The target is a DUF7455 domain-containing protein from Jatrophihabitans sp.

Target sequence: MSTHARQRNSFALTAADRCDRCSARAVVVTVMRSGGSLLWCAHHYGLNEAALRDGAAVVMRDERPTR

Starting antibody Fv, numbered sequentially along each chain: VH: EVQLVQSGAEVKKPGSSVKVSCKASGYTFTDSLISWVRQAPGQGLEWMGEIDLSFGTTYYAQKFQGRVTITADESTSTAYMELSSLRSEDTAVYYCARSAVTGGALFDYWGQGTLVTVSS VL: NFMLTQPHSVSESPGKTVTISCTRSSGDIGYALVQWYQQRPGSAPTTVIYRDDERPSGVPDRFSGSIDSSSNSASLTISGLKTEDEADYYCQSYDDISPEFVFGGGTKLTVL

Predicted complex (target, then binder):
Amino acid sequence: MSTHARQRNSFALTAADRCDRCSARAVVVTVMRSGGSLLWCAHHYGLNEAALRDGAAVVMRDERPTR
Amino acid sequence: EVQLVQSGAEVKKPGSSVKVSCKASGYTFTDSLISWVRQAPGQGLEWMGEIDLSFGTTYYAQKFQGRVTITADESTSTAYMELSSLRSEDTAVYYCARSAVTGGALFDYWGQGTLVTVSS
Amino acid sequence: NFMLTQPHSVSESPGKTVTISCTRSSGDIGYALVQWYQQRPGSAPTTVIYRDDERPSGVPDRFSGSIDSSSNSASLTISGLKTEDEADYYCQSYDDISPEFVFGGGTKLTVL
């Protein structure tokens, strides 16, 4: 899996944090094997969840609604 | 330096399929998403779907679900869009467009467009 | 699912300022960042504004973008108009319910 991920010192999400695929508000933060982070909206996280797991990404923040 | 070069114009009959190619250069192909966006004559832009080349996932706009297939060949740095069951209203210029995997640079580079004409 | 509504056309004289609106029909304009694309006749679109108000390298600073929460709209403002600015302009956002990317209907800018 080839990714370019930003470095983060905090995993708390604010309104300024945007999905790296679509720019909607991010609700999930993953830390990649490379050590950088990707930010996800609910849709794009769900779309890529299996690939993220296979690449050993770690979910560091998940603010998706539980419903 | 980033370039997206598309295949040439096509004339198709209703009911057939078309496959448009989009060859990328000047960057690492798998560090991107490729979207397909079409534009009917005199009309606006319409998003059709995307492929995330980092993760190999696809997602299609609801209007095209079941008729569009987006694929890629990493060895040639080429994305493809196939649209089946063509109708006259599918006559349009079809663009590929790149998005960066980080930093929010959506649709930052576009191919030159491929005119697909569907006529009986 | 929402629409982005733009005026069909706008015109203004060289050296003047024009503002092109992009109104989101439902849901908050601020839920996703807005991009703006310029398309000259016979050419592919190119980005003039991304992430609401940022300019790519090479785009003149006379292009600016803004968001107005009270009217639920984005705006592209072009000051010091030049004849080369004559083009179609599209806004683009993201519908997180569909989910799908959404383009505005486009605005033809004429510089008289």
């Amino acid at each position: 899996m080839s990714t370019h991920a930003r470095q983060r010192n905090s995993f708390a999400l604010t309104a300024a944090d945007r999905c790296d695929r679509c720019s909607a508000r991010a609700v999930v933060v993953t830390v990649m094997r490379s050590g950088g982070s990707l930010l996800w909206c609910a849709h794009h996280y769900g779309l890529n969840e299996a690939a993220l797991r296979d690449g050993a990404a770690v979910v560091m923040r998940d603010e998706r609604p539980t419903r | 330096e980033v370039q997206l070069v598309q295949s040439g114009a096509e004339v198709k009959k209703p009911g057939s399929s078309v496959k448009v190619s989009c060859k990328a250069s000047g960057y690492t192909f798998t560090d991107s998403l490729i979207s397909w966006v079409r534009q009917a004559p005199g009309q606006g832009l319409e998003w059709m779907g995307e492929i995330d080349l980092s993760f190999g996932t696809t997602y299609y706009a609801q209007k095209f679900q079941g008729r569009v297939t987006i694929t890629a060949d990493e060895s040639t740095s080429t994305a493809y869009m196939e649209l089946s069951s063509l109708r006259s209203e599918d006559t349009a210029v079809y663009y590929c467009a790149r998005s960066a995997v980080t930093g929010g640079a959506l649709f930052d580079y576009w191919g030159q467009g491929t005119l697909v004409t569907v006529s009986s | 699912n929402f629409m982005l509504t733009q005026p069909h056309s706008v015109s203004e004289s060289p050296g003047k300022t024009v503002t092109i609106s992009c109104t989101r029909s439902s849901g908050d304009i601020g839920y996703a960042l807005v991009q703006w694309y310029q398309q000259r006749p016979g050419s592919a679109p190119t980005t003039v504004i991304y992430r609401d108000d940022e300019r790519p390298s090479g785009v003149p600073d006379r292009f600016s973008g803004s968001i107005d929460s009270s009217s639920n709209s984005a705006s592209l403002t072009i000051s010091g108009l030049k004849t080369e600015d004559e083009a179609d302009y599209y806004c683009q956002s993201y519908d997180d319910i569909s989910p799908e990317f959404v383009f505005g209907g486009g605005t033809k800018l004429t510089v008289l």

Every structure and binding outcome here is a computed prediction, not a measurement.

Will heavy F55Y/light L33P let the binder engage the target more strongly?

Result: No, less strongly, the model predicts. Heavy Phe55 in CDR-H2 rests against target Trp40, Asn48, Ala51 and Leu52, while light Leu33 in CDR-L1 touches target Arg18 and hydrogen-bonds through its backbone to target Ser23. The candidate has no reliable pose. Proline lacks a backbone NH and tyrosine adds a polar hydroxyl, so either could be responsible. The starting design remains the incumbent, the best so far.

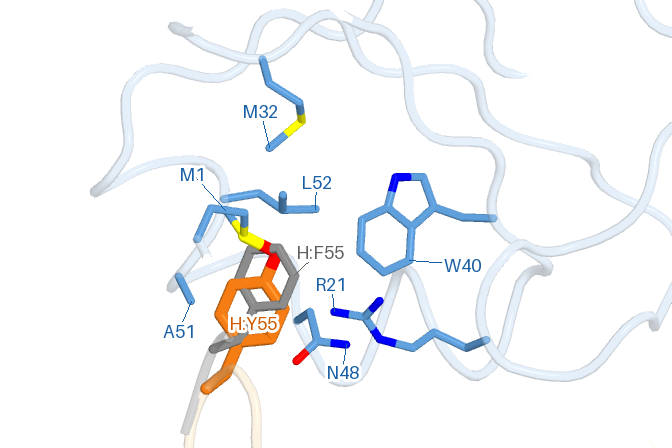
Heavy F55Y, with the old side chain in gray, the new in orange, and target Met1, Arg21, Met32, Trp40, Asn48, Ala51 and Leu52 in blue. The close-ups each come from a single predicted structure, whose polar contacts are dashed; the description keeps to bonds found in a majority of the models.

Does heavy A100P/light L33Y lose or gain affinity relative to the incumbent?

Result: It gains predicted affinity, and both mutations carry forward. Light Tyr33 still meets target Arg18 and Ser23, though CDR-L1 gives up some backbone bonding and packing. Heavy Ala100 in CDR-H3 only grazes target Asp20, and proline has no stable contact. However, heavy Thr102 now rests on that aspartate and heavy Gly103 and Gly104 hydrogen-bond to it, while heavy Leu106 leaves target Cys22. Proline may favor a useful loop shape, but neither mutation is tested alone.

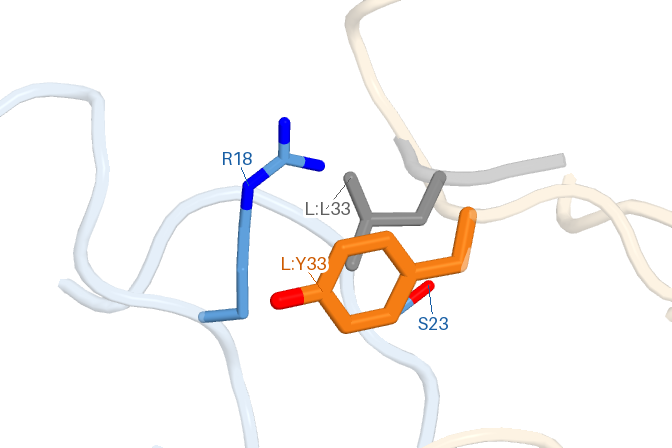
Light L33Y beside target Arg18 and Ser23.

Is heavy A105D any cause for concern about binding?

Result: Yes, binding is predicted to worsen greatly. Heavy Ala105 in CDR-H3 lies against target Cys22 and shares a backbone hydrogen bond with target Arg21. Aspartate keeps neither contact, and heavy Gly104 loses its bond to target Asp20. New packing elsewhere does not compensate. A larger, charged side chain probably fits poorly where the two backbones come so close.

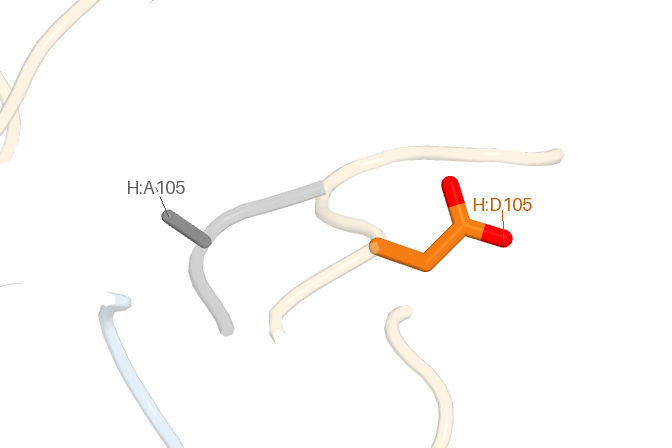
Heavy A105D, with the old binder laid onto the new pose and no target residue near enough to draw.

For someone deciding what to order, does light Y31D/Y33D bind better or worse than the incumbent?

Result: Better; modelled binding improves, and this candidate becomes the incumbent. Where light Tyr33 simply leans on target Arg18, Asp33 forms a salt bridge, and it keeps the contacts with target Ser23. Light Asp31 loses the tyrosine's backbone bond to target Arg18 and only skims the surface, while light Asp96 gains contact with target Ala24. Charge pairing is a plausible explanation, though the credit belongs to the two mutations together.

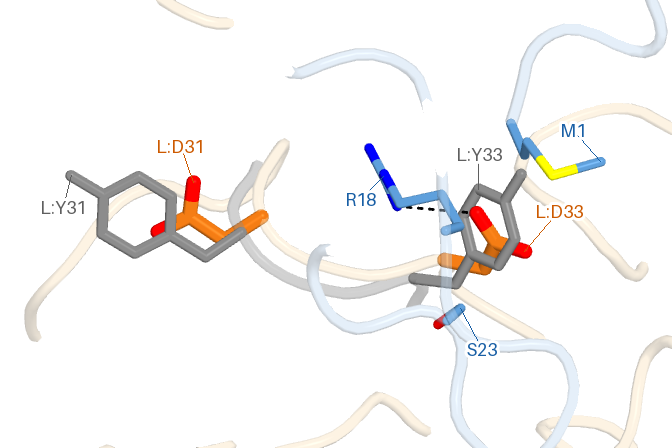
Light Y31D/Y33D with target Met1, Arg18 and Ser23.

Is light R51K/F101G harmful or helpful to the complex?

Result: Harmful, by a large predicted margin. Light Phe101 in CDR-L3 covers target Cys22, a contact glycine loses, and light Tyr94 also comes away from target Ala24 and His44. Light Arg51 in CDR-L2 merely brushes target Met1 and Ser2, and lysine finds no lasting partner. Removing the aromatic ring seems the likelier cause, although the mutations are not separated.

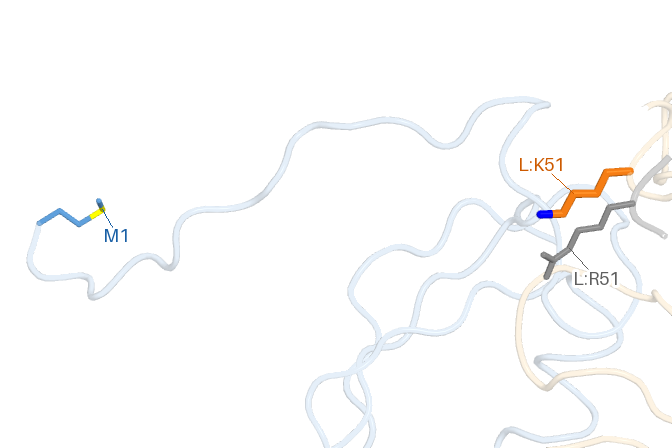
Light R51K near target Met1.

Will light D31Y/E54K give the binder a stronger hold on the target?

Result: No, a weaker hold is expected. Restoring light Tyr31 recovers a backbone bond to target Arg18 and adds packing against target Ala24 and Arg25, while light Asp96 loses its contact with that alanine. Light Glu54 in CDR-L2 hardly reaches target Met1, and lysine makes no steady contact. The contacts do not readily explain the drop. Both mutations remove negative charge, which may matter opposite an arginine-rich loop.

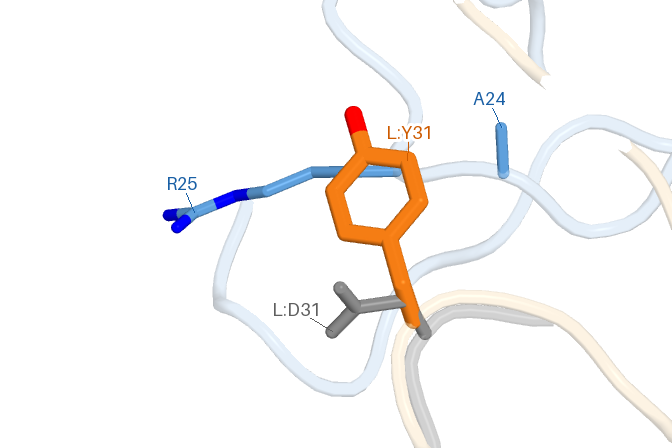
Light D31Y beside target Ala24 and Arg25.

Is affinity gained or lost with heavy F55E?

Result: It is lost, and the computed loss is large. In the incumbent, heavy Phe55 lies on the helical target residues Asn48, Ala51 and Leu52. The glutamate candidate cannot be placed with confidence, so its contacts are unknown. This largely nonpolar patch presumably suits an aromatic ring and offers little to repay the cost of stripping water from a carboxylate.

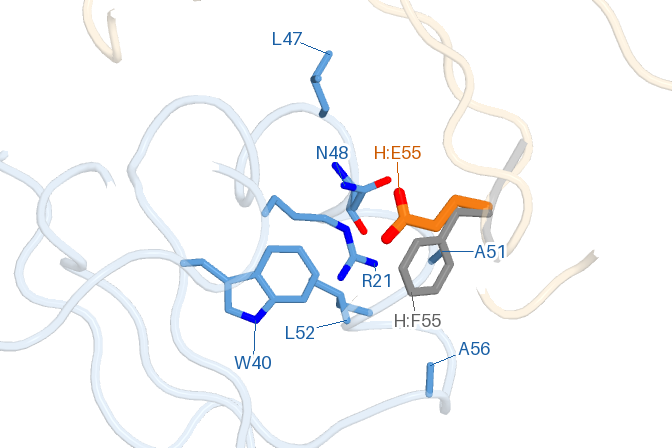
Heavy F55E laid onto the earlier design's pose, with target Arg21, Trp40, Leu47, Asn48, Ala51, Leu52 and Ala56.

Should a designer worry about what heavy L33F does to binding?

Result: Yes, predicted binding is far worse. Heavy Leu33 in CDR-H1 sits against target Arg21, which also forms a salt bridge with heavy Asp52 and contacts heavy Val101. With phenylalanine, no dependable pose emerges. Both side chains are hydrophobic, so the likely problem is shape: a broad, rigid ring may crowd the residues gathered around this arginine.

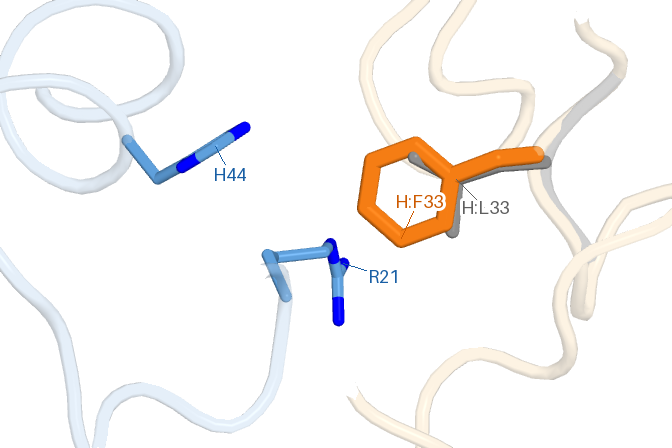
Heavy L33F laid onto the earlier design's pose, with target Arg21 and His44.

Would a candidate carrying heavy A105H bind better or worse than the incumbent?

Result: Worse; modelled binding drops sharply. Heavy Ala105 touches target Cys22. Histidine keeps that contact, leans on target Arg21 and hydrogen-bonds to the arginine's backbone, so the contacts alone do not account for the result. As with aspartate, fitting a larger side chain here may cost more than any new interaction returns.

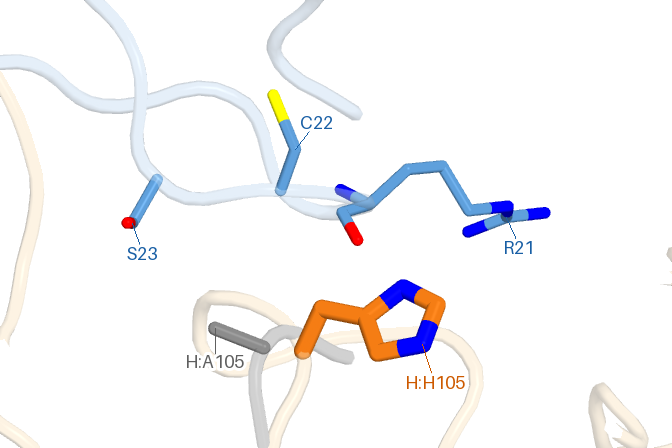
Heavy A105H with target Arg21, Cys22 and Ser23.

Does heavy A105V/light A32T help or harm the complex?

Result: It is predicted to do considerable harm. Heavy Val105 loses the alanine's contact with target Cys22, and heavy Gly104 no longer bonds to target Asp20. In CDR-L1, light Ala32 only grazes target Arg18 and Ser23, whereas threonine settles on target Ser23 and Ala24, and light Asp96 leaves the latter. Valine is the stronger suspect given the other results at heavy position 105, but it is not isolated.

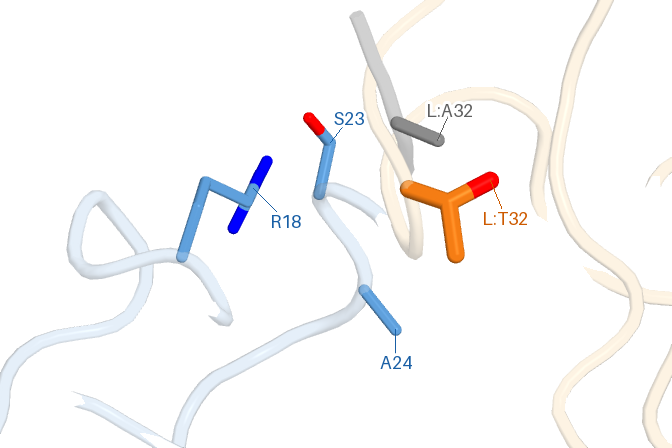
Light A32T beside target Arg18, Ser23 and Ala24.

Will heavy L33D/G103R make the binder engage more strongly?

Result: No, far less strongly in the prediction. Heavy Leu33 supports target Arg21, and heavy Gly103 pairs backbone to backbone with target Asp20. The candidate yields no trustworthy pose. Aspartate might be expected to attract the target arginine, but it removes nonpolar packing, while replacing glycine may restrict how CDR-H3 bends. Either or both could explain the loss.

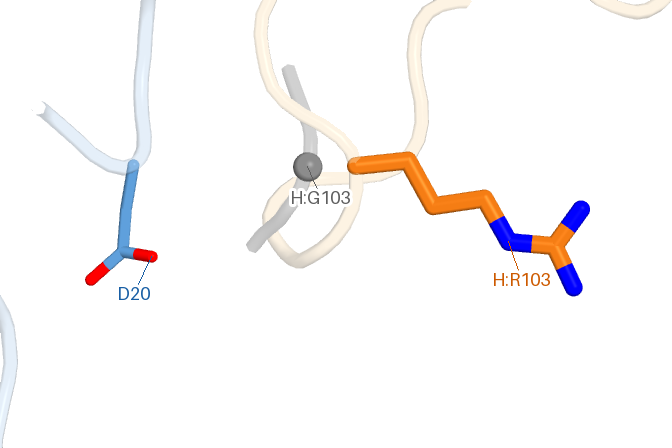
Heavy G103R near target Asp20.

Relative to the incumbent, does light A32Q gain or lose affinity?

Result: It loses predicted affinity. Glutamine trades the faint contacts of light Ala32 with target Arg18 and Ser23 for packing against target Ala24. Nothing else changes among the contacts, and they offer no clear reason for the decline. A long polar side chain may be costly to hold here without a hydrogen-bond partner on the target.

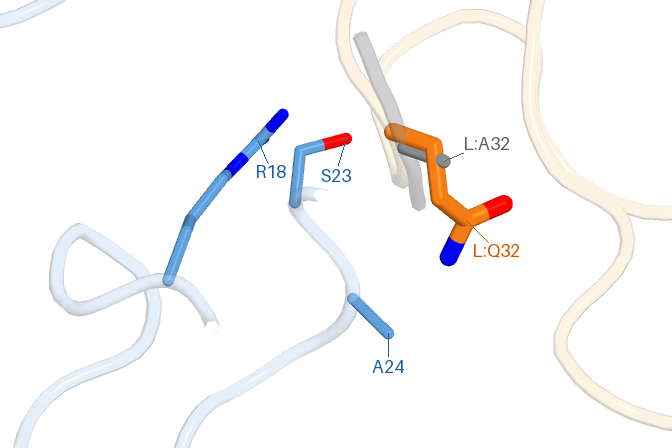
Light A32Q with target Arg18, Ser23 and Ala24.

Is there reason for concern about binding with heavy F55D/light R51Q?

Result: Yes, binding is expected to fall steeply. The candidate removes the heavy Phe55 ring from target Asn48, Ala51 and Leu52, and replaces light Arg51 near target Met1 and Ser2. Its position on the target is uncertain. The result echoes heavy F55E and fits a helical patch that disfavors acidic side chains, though the light mutation may contribute.

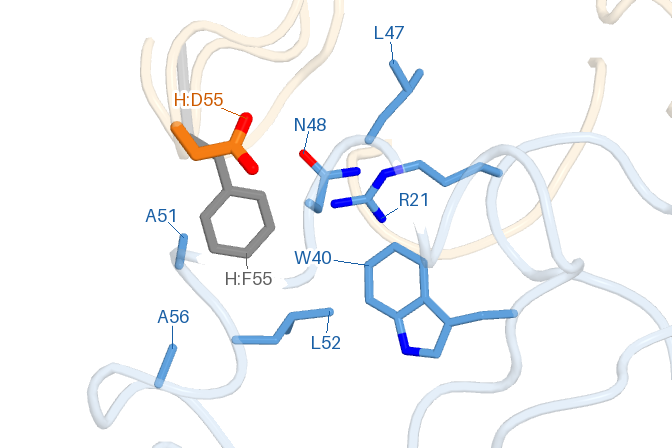
Heavy F55D laid onto the earlier design's pose, with target Arg21, Trp40, Leu47, Asn48, Ala51, Leu52 and Ala56.

As a candidate to order, is heavy Y59T/light G30D better or worse than the incumbent?

Result: Worse; computed binding drops. Heavy Tyr59 in CDR-H2 spans target His43 and Leu47. Threonine touches and hydrogen-bonds to the histidine but leaves the leucine to heavy Thr57. Light Asp30 keeps the glycine's backbone bond to target Arg18 without adding a salt bridge. Lost aromatic surface or reduced loop freedom could be responsible, and added negative charge is evidently no guarantee of a gain.

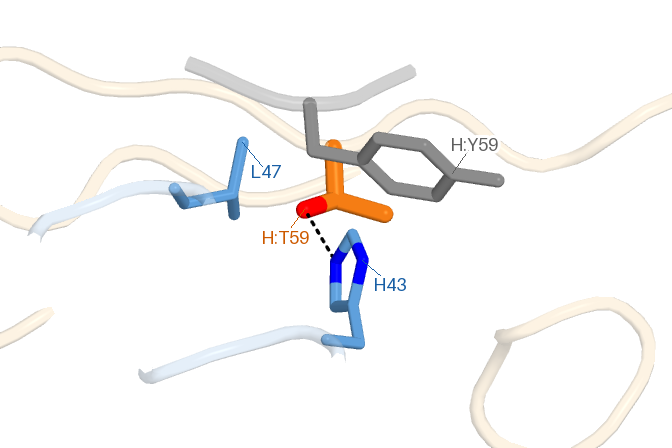
Heavy Y59T beside target His43 and Leu47.

Is light A32Q/R51I helpful or harmful to the complex?

Result: Harmful, and severely so in the model. Light Ala32 and Arg51 make only glancing contacts in the incumbent, yet the candidate has no convincing pose. Light A32Q alone gives a smaller decline, which suggests that isoleucine adds to the damage. The weak contacts of light Arg51 with target Met1 and Ser2 do not explain why.

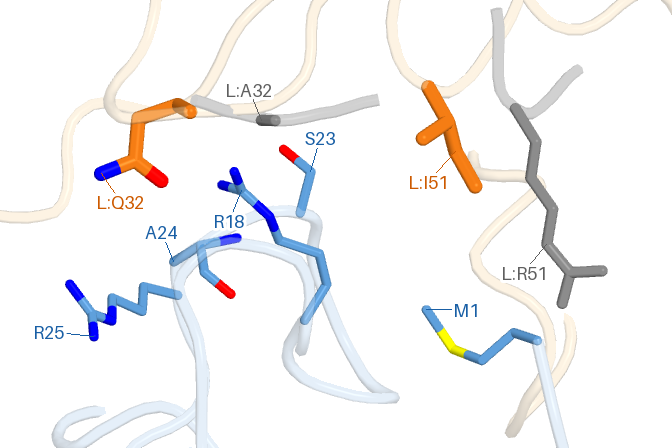
Light A32Q/R51I with target Met1, Arg18, Ser23, Ala24 and Arg25.

Will heavy G104N/light P99V strengthen engagement with the target?

Result: No, it is predicted to weaken greatly. Heavy Asn104 exchanges the glycine's backbone bond with target Asp20 for hydrogen bonds to target Ser23 and the backbone of target Cys19. Light Val99 in CDR-L3 touches target His43 as proline does. Packing also shifts elsewhere, with heavy Tyr59 leaving target Leu47 and light Asp96 leaving target Ala24. The lost backbone pairing or the lost rigidity of proline may outweigh the new bonds.

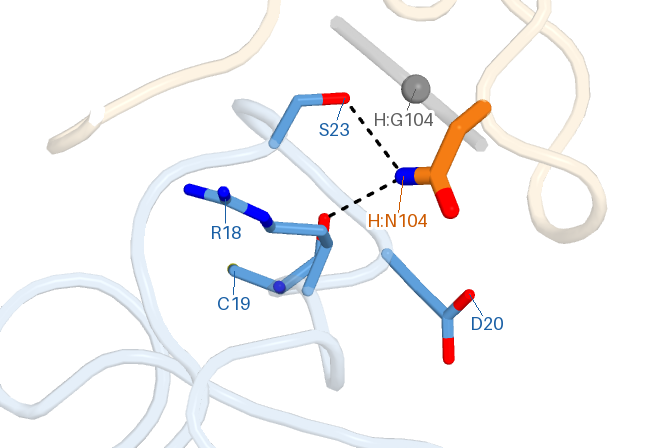
Heavy G104N, with the old binder laid onto the new pose, near target Arg18, Cys19, Asp20 and Ser23.

Does heavy A105G bring a loss or a gain in affinity?

Result: A predicted gain, making this candidate the incumbent. Glycine gives up the alanine's contact with target Cys22 but forms a backbone-to-backbone hydrogen bond with target Arg21, and heavy Gly104 adds a backbone bond to target Ser23. Removing the methyl group probably lets CDR-H3 settle more closely on the target loop. That reading also fits the poor showing of the aspartate, histidine and valine candidates.

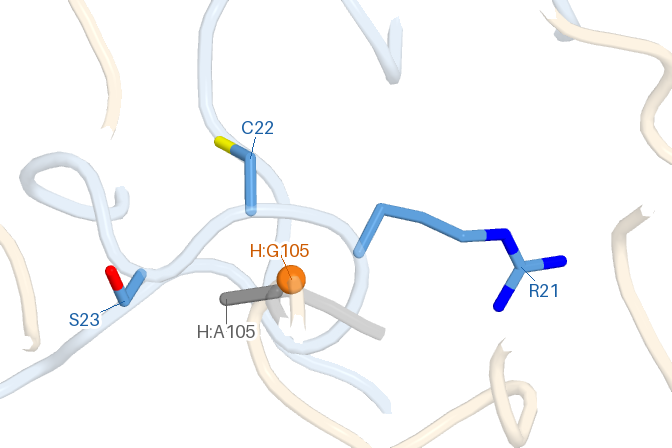
Heavy A105G with target Arg21, Cys22 and Ser23.

Should a designer worry about what heavy G104F/light A32T does to binding?

Result: No, predicted binding stays about the same, and the incumbent is retained. Heavy Phe104 keeps the backbone bond with target Asp20 and loses the one to target Ser23, while lying across both residues and target Arg18 and Cys19. Light Thr32 again rests on target Ser23 and Ala24, and light Asp31 gains a backbone bond to target Arg18. Heavy position 104 may accept bulk if its backbone pairing survives, though the two mutations could also offset each other.

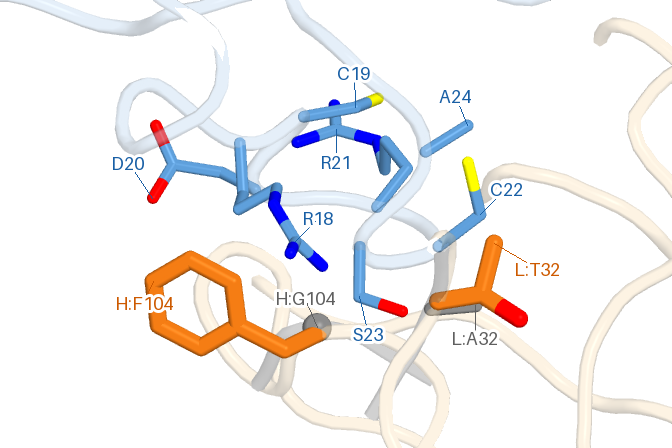
Heavy G104F/light A32T with target Arg18, Cys19, Asp20, Arg21, Cys22, Ser23 and Ala24.

The best design overall carries heavy A100P/A105G and light Y31D/L33D relative to the start, and it is predicted to bind far better, with a confidently modelled interface.

Its sequence: VH: EVQLVQSGAEVKKPGSSVKVSCKASGYTFTDSLISWVRQAPGQGLEWMGEIDLSFGTTYYAQKFQGRVTITADESTSTAYMELSSLRSEDTAVYYCARSPVTGGGLFDYWGQGTLVTVSS VL: NFMLTQPHSVSESPGKTVTISCTRSSGDIGDADVQWYQQRPGSAPTTVIYRDDERPSGVPDRFSGSIDSSSNSASLTISGLKTEDEADYYCQSYDDISPEFVFGGGTKLTVL

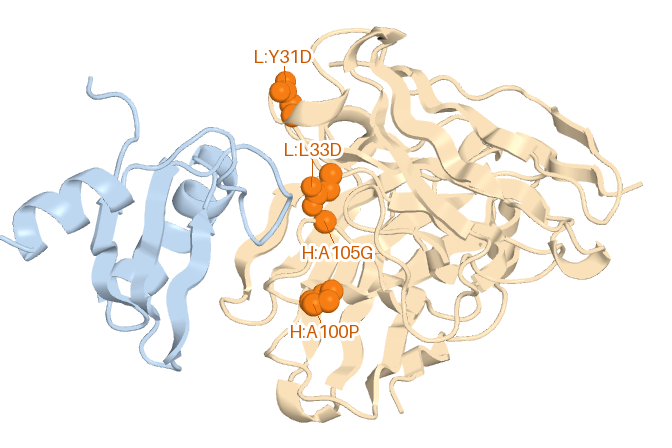
The whole final complex, with the target in pale blue, the binder in pale orange and the side chains that differ from the start as orange spheres.

The predictions favor a binder that follows the target loop from Arg18 to Ala24 closely. Heavy Gly103, Gly104 and Gly105 pair their backbones with target Asp20 and Arg21, with proline at heavy position 100 possibly shaping the approach. Glycine is the preferred residue among those tried at heavy position 105. Target Arg18 and Arg21 each have an acidic partner, light Asp33 and heavy Asp52 respectively, and heavy Leu33 and Val101 give the second arginine aliphatic support.

The predictions also favor keeping aromatic side chains: heavy Phe55 on target Asn48, Ala51 and Leu52 and, on the weaker evidence of paired mutations, heavy Tyr59 on target His43 and Leu47 and light Phe101 on target Cys22. Packing by light Tyr94 and hydrogen bonds from heavy Glu50 and Thr57 are part of the modelled interface but remain untested.

They argue against anything larger than alanine at heavy position 105, an acid at heavy position 55, phenylalanine at heavy position 33 and glutamine at light position 32. Replacing light Arg51 or making the light chain more positive also calls for caution. Extra contacts alone do not ensure better predicted binding to this target, which appears to reward close backbone fit and well-placed charge.